Substitutions in a minibinder against 2'-5' RNA ligase

The binder covers a patch of 2'-5' RNA ligase formed by helices and their adjoining loops, where nonpolar side chains lie among polar groups and glutamates. It is an 87-residue minibinder that meets this surface with its first two helices. All structures and binding effects here are computational predictions, with no experimental measurement behind them.

Target sequence: MRTILLFLNNMFISEIEDIRQKHDPLFGLISPHITIVFPFESSISNDELKLHIINVSKPIQNIEIEFTNQITSEREYLFLRVEKGKEQIEELHNILYTGPLLQFLKEDIPYIPHVTVGRKESAELAAEVVKEIPSFHGKLNCVIDRISVERIGENGESIIEFEVPFLKS

Starting binder: NEEEEQEEYDSRALSQMKKLQKIFEKRLKKYKDDDDDDAMASYAENFLDVLKDFLKSIKKKVTKKILKEILKIFEAVVKFAIEMLSQ

The two are predicted to dock like this:
């Protein structure tokens, strides 16, 4: 099973990790990221998948993103949503869901670019936890310069199969 | 259940083509508004190649009815690109 991700590489990662350490069962298994293609099971080779990603990402440049200053909850999850750059992430999401990946697209759920920073036992607990997390003071921004393909290892850890940098910048 | 799977595939293909059309037209218009003709031309070329590859990947997998609709969308996208690049 593979997933396609955008990893964060910014100075604010420690603030995100402080929240994740308390609230995210995935802390220590995968670093903060935006999911761009949801988990899928397929016999598509890594070589075929890499070629698809290279080809469809040609119109995309490095993505400058800025997050909202406040954690929100959705069902049992805690999210940090993208504010600046979300349209570019949405573009990449949709062009990736073509060719061999079209069959995995789920049309009934809108795609909202975000980082998951926690998961609680219920939607009610997630909403309560959000009230206790103060807004961030500075700008939470970074530049996304590559696409990463992962698989889950035997111990639940994220293993990067390969990465595709954007062609420009 | 082959008919149901085909209807879902057809729906996905058509829906994605419509989304890609909206994305392309919005972005191309933004480049035009910014007077960045070189970026606009480069983006259009690269994105039209993505759409051509998408068409190749689906043309033998969707029903003839849905392929006809998708080709109309592609034609509209090409026409829009020509109009924006010729202004």
């Amino acid at each position: 099973m593979r997933t396609i991700l955008l990893f964060l590489n910014n100075m604010f990662i420690s603030e995100i990790e402080d929240i994740r350490q308390k609230h995210d069962p995935l802390f220590g298994l995968i670093s903060p990221h935006i999911t761009i293609v949801f988990p899928f099971e397929s016999s598509i080779s890594n070589d075929e998948l890499k070629l698809h990603i290279i080809n469809v990402s040609k119109p995309i440049q490095n993505i400058e993103i800025e997050f909202t200053n406040q954690i929100t909850s959705e069902r049992e999850y805690l999210f940090l949503r993208v504010e600046k750059g979300k349209e570019q992430i949405e573009e990449l999401h949709n062009i990736l869901y073509t060719g061999p990946l079209l069959q995995f697209l789920k049309e009934d759920i809108p795609y909202i670019p975000h980082v998951t920073v926690g998961r609680k036992e219920s939607a009610e607990l997630a909403a309560e936890v959000v009230k206790e997390i103060p807004s961030f003071h500075g700008k939470l921004n970074c530049v996304i310069d590559r696409i990463s393909v992962e698989r889950i290892g035997e111990n639940g850890e994220s293993i990067i199969e390969f990465e595709v940098p954007f062609l420009k910048s | 259940n082959e008919e149901e799977e085909q209807e879902e595939y057809d729906s996905r293909a058509l829906s994605q083509m419509k989304k890609l059309q909206k994305i392309f037209e919005k972005r191309l218009k933004k480049y035009k508004d910014d007077d960045d003709d070189d970026a606009m031309a480069s983006y259009a070329e690269n994105f039209l190649d993505v759409l051509k590859d998408f068409l190749k990947s689906i043309k033998k997998k969707v029903t003839k009815k849905i392929l006809k609709e998708i080709l109309k969308i592609f034609e509209a996208v090409v026409k829009f690109a020509i109009e924006m690049l010729s202004q």

Substitutions are always in the binder. Each design is built from and compared with the working design, the best so far, which at first is the starting binder.

1. Q16F with F54L is predicted to destabilize the complex greatly. Q16, on helix 1, hydrogen-bonds to target N94 and the backbone of N94 and Y97, and rests against L102 and L105. F54, on helix 2, covers target T98 and L102. The variant binds in another pose, where neither new residue keeps a steady contact. Either substitution could be responsible, and both are dropped.

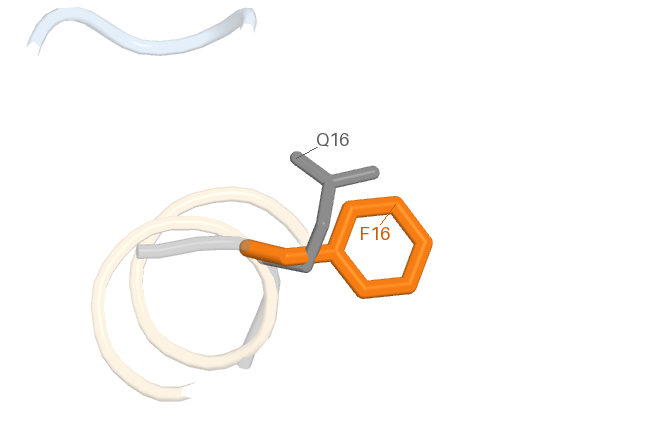
Q16F, with the old binder laid onto the new pose, the old side chain gray and the new one orange; target residues, otherwise blue, are too distant to draw. In every panel, a dashed line is a polar contact in that particular model; a bond that most other predictions lack is treated as absent in the text.

2. With A13D and S15N, predicted affinity falls sharply. Both sit on helix 1, where A13 grazes target L102 and S15 grazes target E107. The variant cannot be placed confidently, so there are no new contacts to read. A carboxylate beside a leucine may be costly, but its effect is not separated from that of S15N.

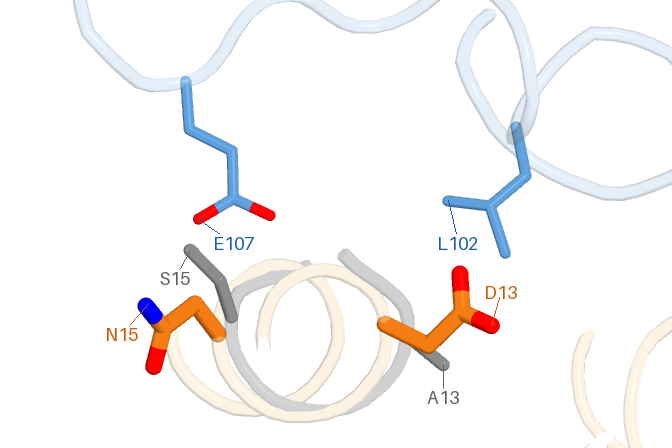
A13D and S15N beside target L102 and E107, with the variant laid onto the earlier pose.

3. Pairing L20K with F54L has a strongly negative predicted effect. L20, on helix 1, lies against target N94 and I95, and F54 against T98 and L102. The pose changes, and neither replacement holds a steady contact. Burying a charge or shrinking the aromatic side chain could each disturb the middle of the interface. The starting binder remains the working design.

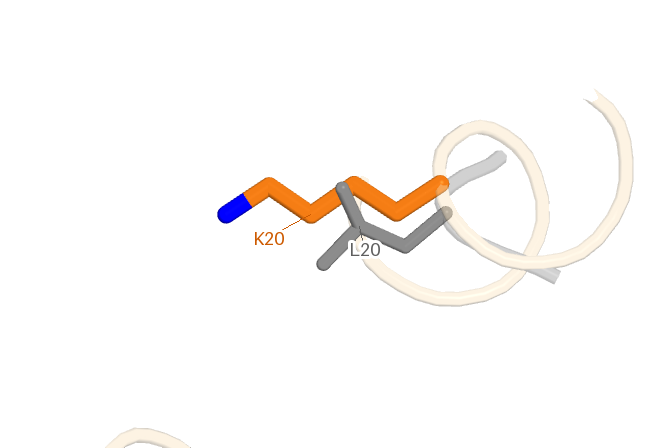
L20K, with the old binder laid onto the new pose and no target residue near enough to draw.

4. Y9E and L67Y together improve the modelled interface. On helix 1, Y9 leans on target L102, whereas E9 has no lasting partner. Position 67, on helix 3, has none before or after, and binder F47 loses its contact with target E91. These contacts do not explain the gain. Both substitutions enter the working design.

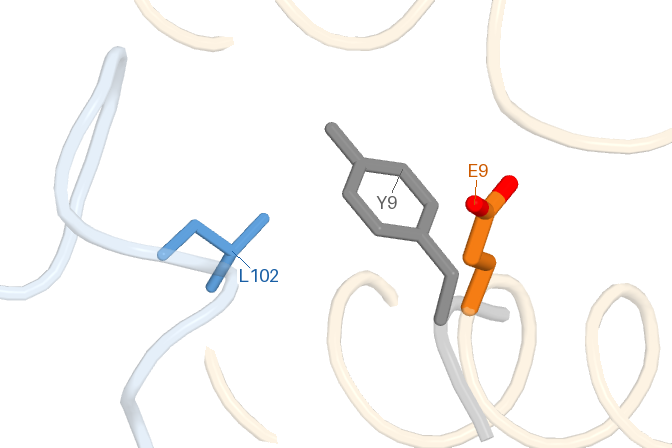
Y9E, shown with target L102.

5. N46Y is expected to reduce affinity greatly. N46, on helix 2, sits against target K58 and P59. Tyrosine keeps P59 and hydrogen-bonds to the V56 backbone, but binder Y43 and F47 lose target P59, and binder V50 loses V56. The larger ring probably wedges its neighbours off the surface, costing more than the hydrogen bond returns. N46 stays.

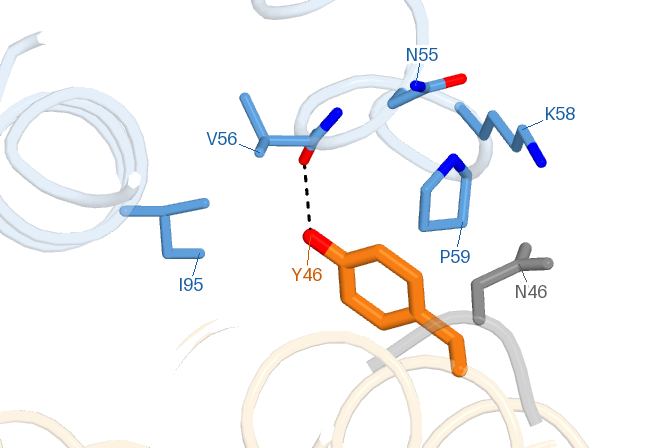
N46Y among target N55, V56, K58, P59 and I95.

6. Predicted affinity rises with D53Y. The aspartate, on helix 2, has no steady contact with the target. Tyrosine reaches target H52 and V56 and hydrogen-bonds to H52, while binder F47 regains target E91. A ring with a polar tip seems to suit this histidine and valine pair, extending the interface without displacing neighbours. D53Y is carried forward.

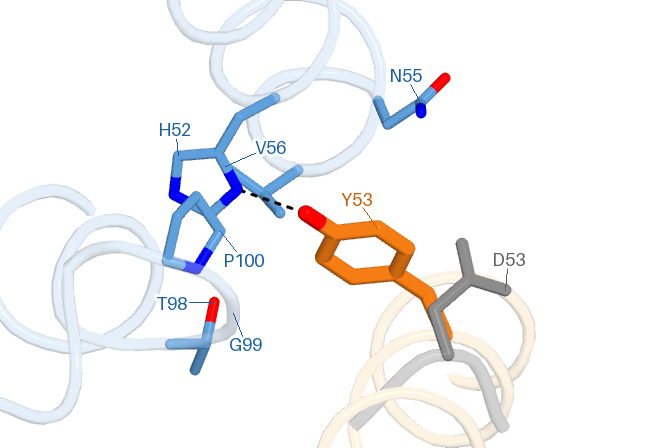
D53Y with target H52, N55, V56, T98, G99 and P100.

7. Y43H combined with I58N is predicted to destabilize the complex severely. On helix 2, Y43 lies against target P59 and E91 and hydrogen-bonds to E91, while I58 only brushes target L102. No reliable pose emerges for the variant. A smaller ring at 43 or a polar group at 58 might loosen the packing, and neither is kept.

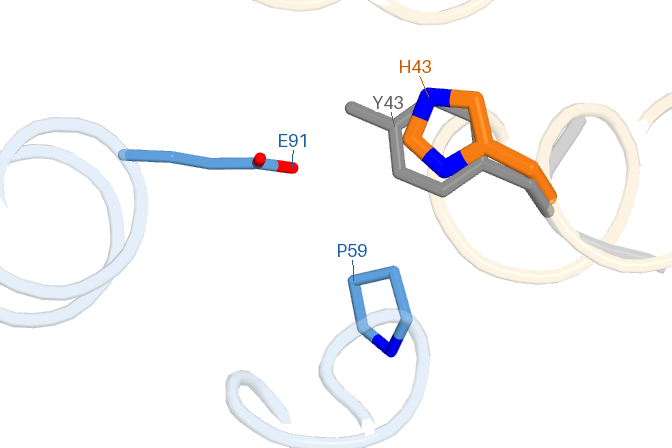
Y43H near target P59 and E91, with the variant laid onto the earlier pose.

8. K79E leaves predicted affinity essentially unchanged. Neither lysine nor glutamate at this helix 3 position engages the target steadily, which may be why the charge reversal is tolerated. Binder L20 loses target N94, and binder Y43 loses its packing and hydrogen bond with E91, without evident cost. The working design keeps K79.

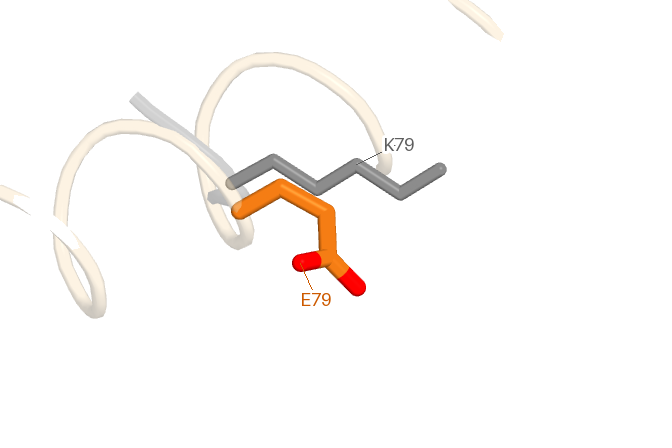
K79E, with no target residue close enough to draw.

9. The modelled interface deteriorates with Y53W. Tyrosine fits against target H52 and V56 and hydrogen-bonds to H52, whereas tryptophan only skims H52, N55 and V56. The site apparently depends on the shape or hydroxyl of tyrosine, which a larger aromatic surface does not replace. Y53 is retained.

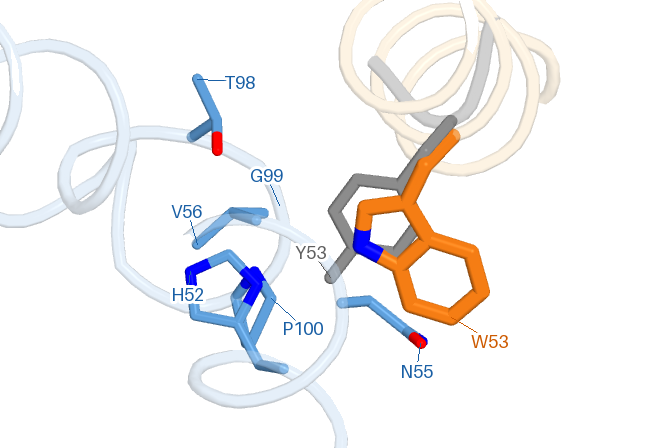
Y53W with target H52, N55, V56, T98, G99 and P100.

10. For L20I with Y43H, the predicted effect is strongly negative. Leucine's packing against target N94 and I95 gives way to glancing contact with N94 and T98. H43 still meets target P59 and hydrogen-bonds to E91, but no longer packs against that glutamate. Binder R12 loses target E107, and Q16 loses its bond to the Y97 backbone, although S15 gains one to E107. The β-branched isoleucine may shift helix 1, but neither substitution is isolated. Both are dropped.

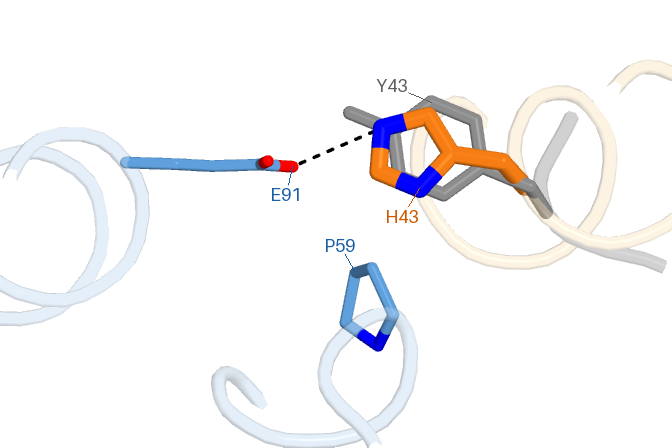
Y43H beside target P59 and E91.

11. Q16L is predicted to stabilize the complex. Leucine gives up glutamine's hydrogen bonds to target N94 and Y97 and its contact with L102, and nestles among N94, Y97, T98 and L105. Binder S11 gains a hydrogen bond to target E107, R12 gains one to the L102 backbone, and Y53 reaches G99, while N46 loses a bond to the K58 backbone. A compact nonpolar side chain probably fills this spot without the cost of stripping water from an amide. Q16L joins the working design.

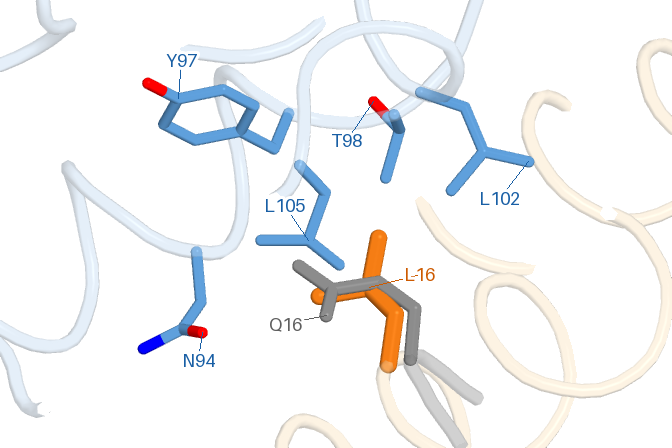
Q16L among target N94, Y97, T98, L102 and L105.

12. R12F and I58T are expected to reduce affinity by a large margin. R12, on helix 1, stretches across target L102, Q103, L105 and E107, with backbone-mediated hydrogen bonds to L102 and E107. Phenylalanine keeps only the packing with L105 and E107. Position 58 still just grazes target L102, and binder V50 gains I95. Losing arginine's reach and hydrogen bonds is a plausible cause, though I58T may contribute. Neither is adopted.

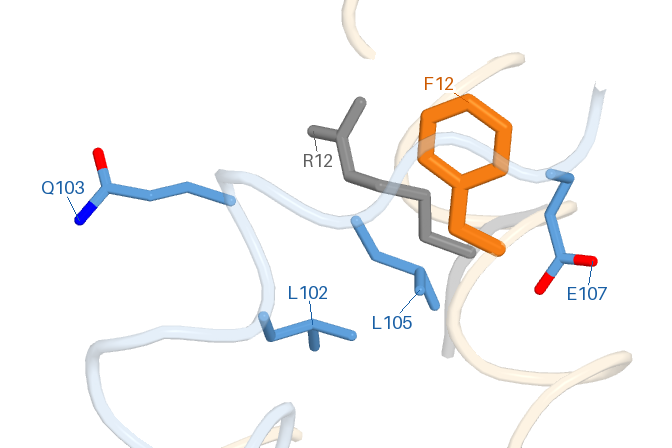
R12F with target L102, Q103, L105 and E107.

13. With K19F, the modelled interface deteriorates markedly. K19, on helix 1, scarcely meets target N94, and phenylalanine settles against it. However, binder R12 loses its hydrogen bond to the target L102 backbone and its packing with E107. Accommodating the ring may tilt the helix at R12's expense. K19 stays.

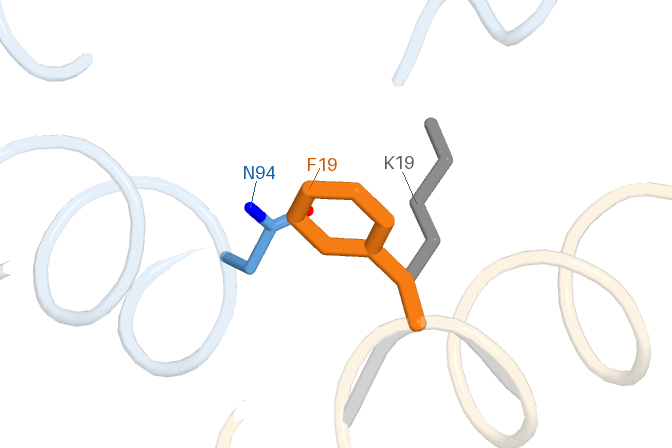
K19F beside target N94.

14. L20K alone makes predicted affinity fall steeply. Leucine rests on target N94 and I95, while the lysine variant has no dependable pose. This substitution is therefore damaging even without F54L, its partner in design 3. A charged amine is probably hard to bury against I95, and L20 is kept.

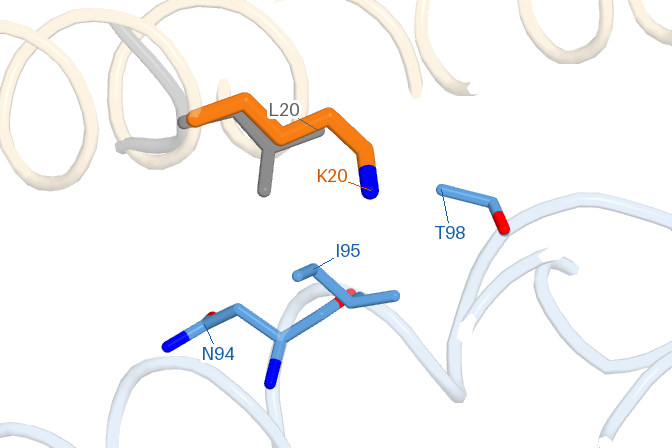
L20K near target N94, I95 and T98, with the variant laid onto the earlier pose.

15. K19D with N46Y is predicted to destabilize the complex greatly. D19, like lysine, only brushes target N94. Y46 gives up target K58, contacts P59 and I95, and hydrogen-bonds to the V56 backbone. Binder V50 trades target V56 for I95, and Y43 and F47 again lose P59. The resemblance to design 5 suggests crowding by Y46, leaving the effect of K19D unresolved. Both are dropped.

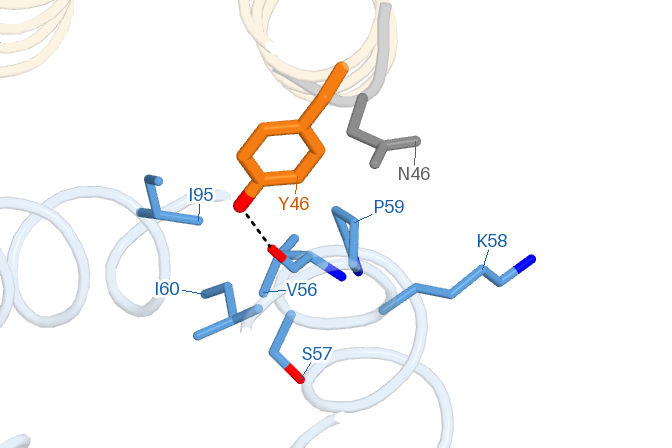
N46Y among target V56, S57, K58, P59, I60 and I95.

The best overall is design 11, which carries Y9E, Q16L, D53Y and L67Y. Its modelled interface is confidently placed and greatly improved over that of the starting binder.

Final binder: NEEEEQEEEDSRALSLMKKLQKIFEKRLKKYKDDDDDDAMASYAENFLDVLKYFLKSIKKKVTKKIYKEILKIFEAVVKFAIEMLSQ

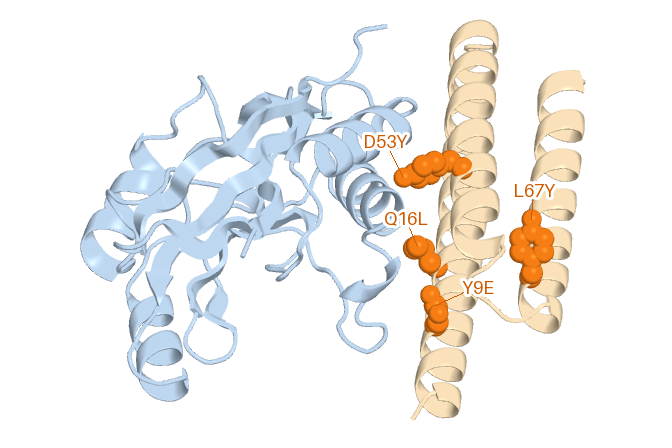
The whole final complex, with the target pale blue, the binder pale orange and the side chains changed by Y9E, Q16L, D53Y and L67Y as orange spheres.

The predictions favor a closely fitted nonpolar centre with polar contacts around it. On binder helix 1, leucines at 16 and 20 cover target N94, I95, Y97, T98 and L105. At one end, binder S11, R12 and S15 engage target E107, with the long arginine also spanning L102, Q103 and L105. At the other, binder I23 rests on target E91 and N94, and the positive K26 and R27 form salt bridges with E87 and E91, respectively.

On helix 2, the models favor a small side chain such as asparagine at 46, leaving room for binder Y43, F47 and V50 around target P59. They also favor tyrosine at 53 against target H52 and V56, with binder F54 beside it on T98. Support for R12, Y43 and F54 comes from contacts and paired substitutions, and the salt bridges are untested.

The predictions argue against lysine at 20, tryptophan at 53, phenylalanine at 19 and tyrosine at 46. On this surface, an added ring appears to help where it reaches uncovered target residues and leaves the neighbouring contacts in place.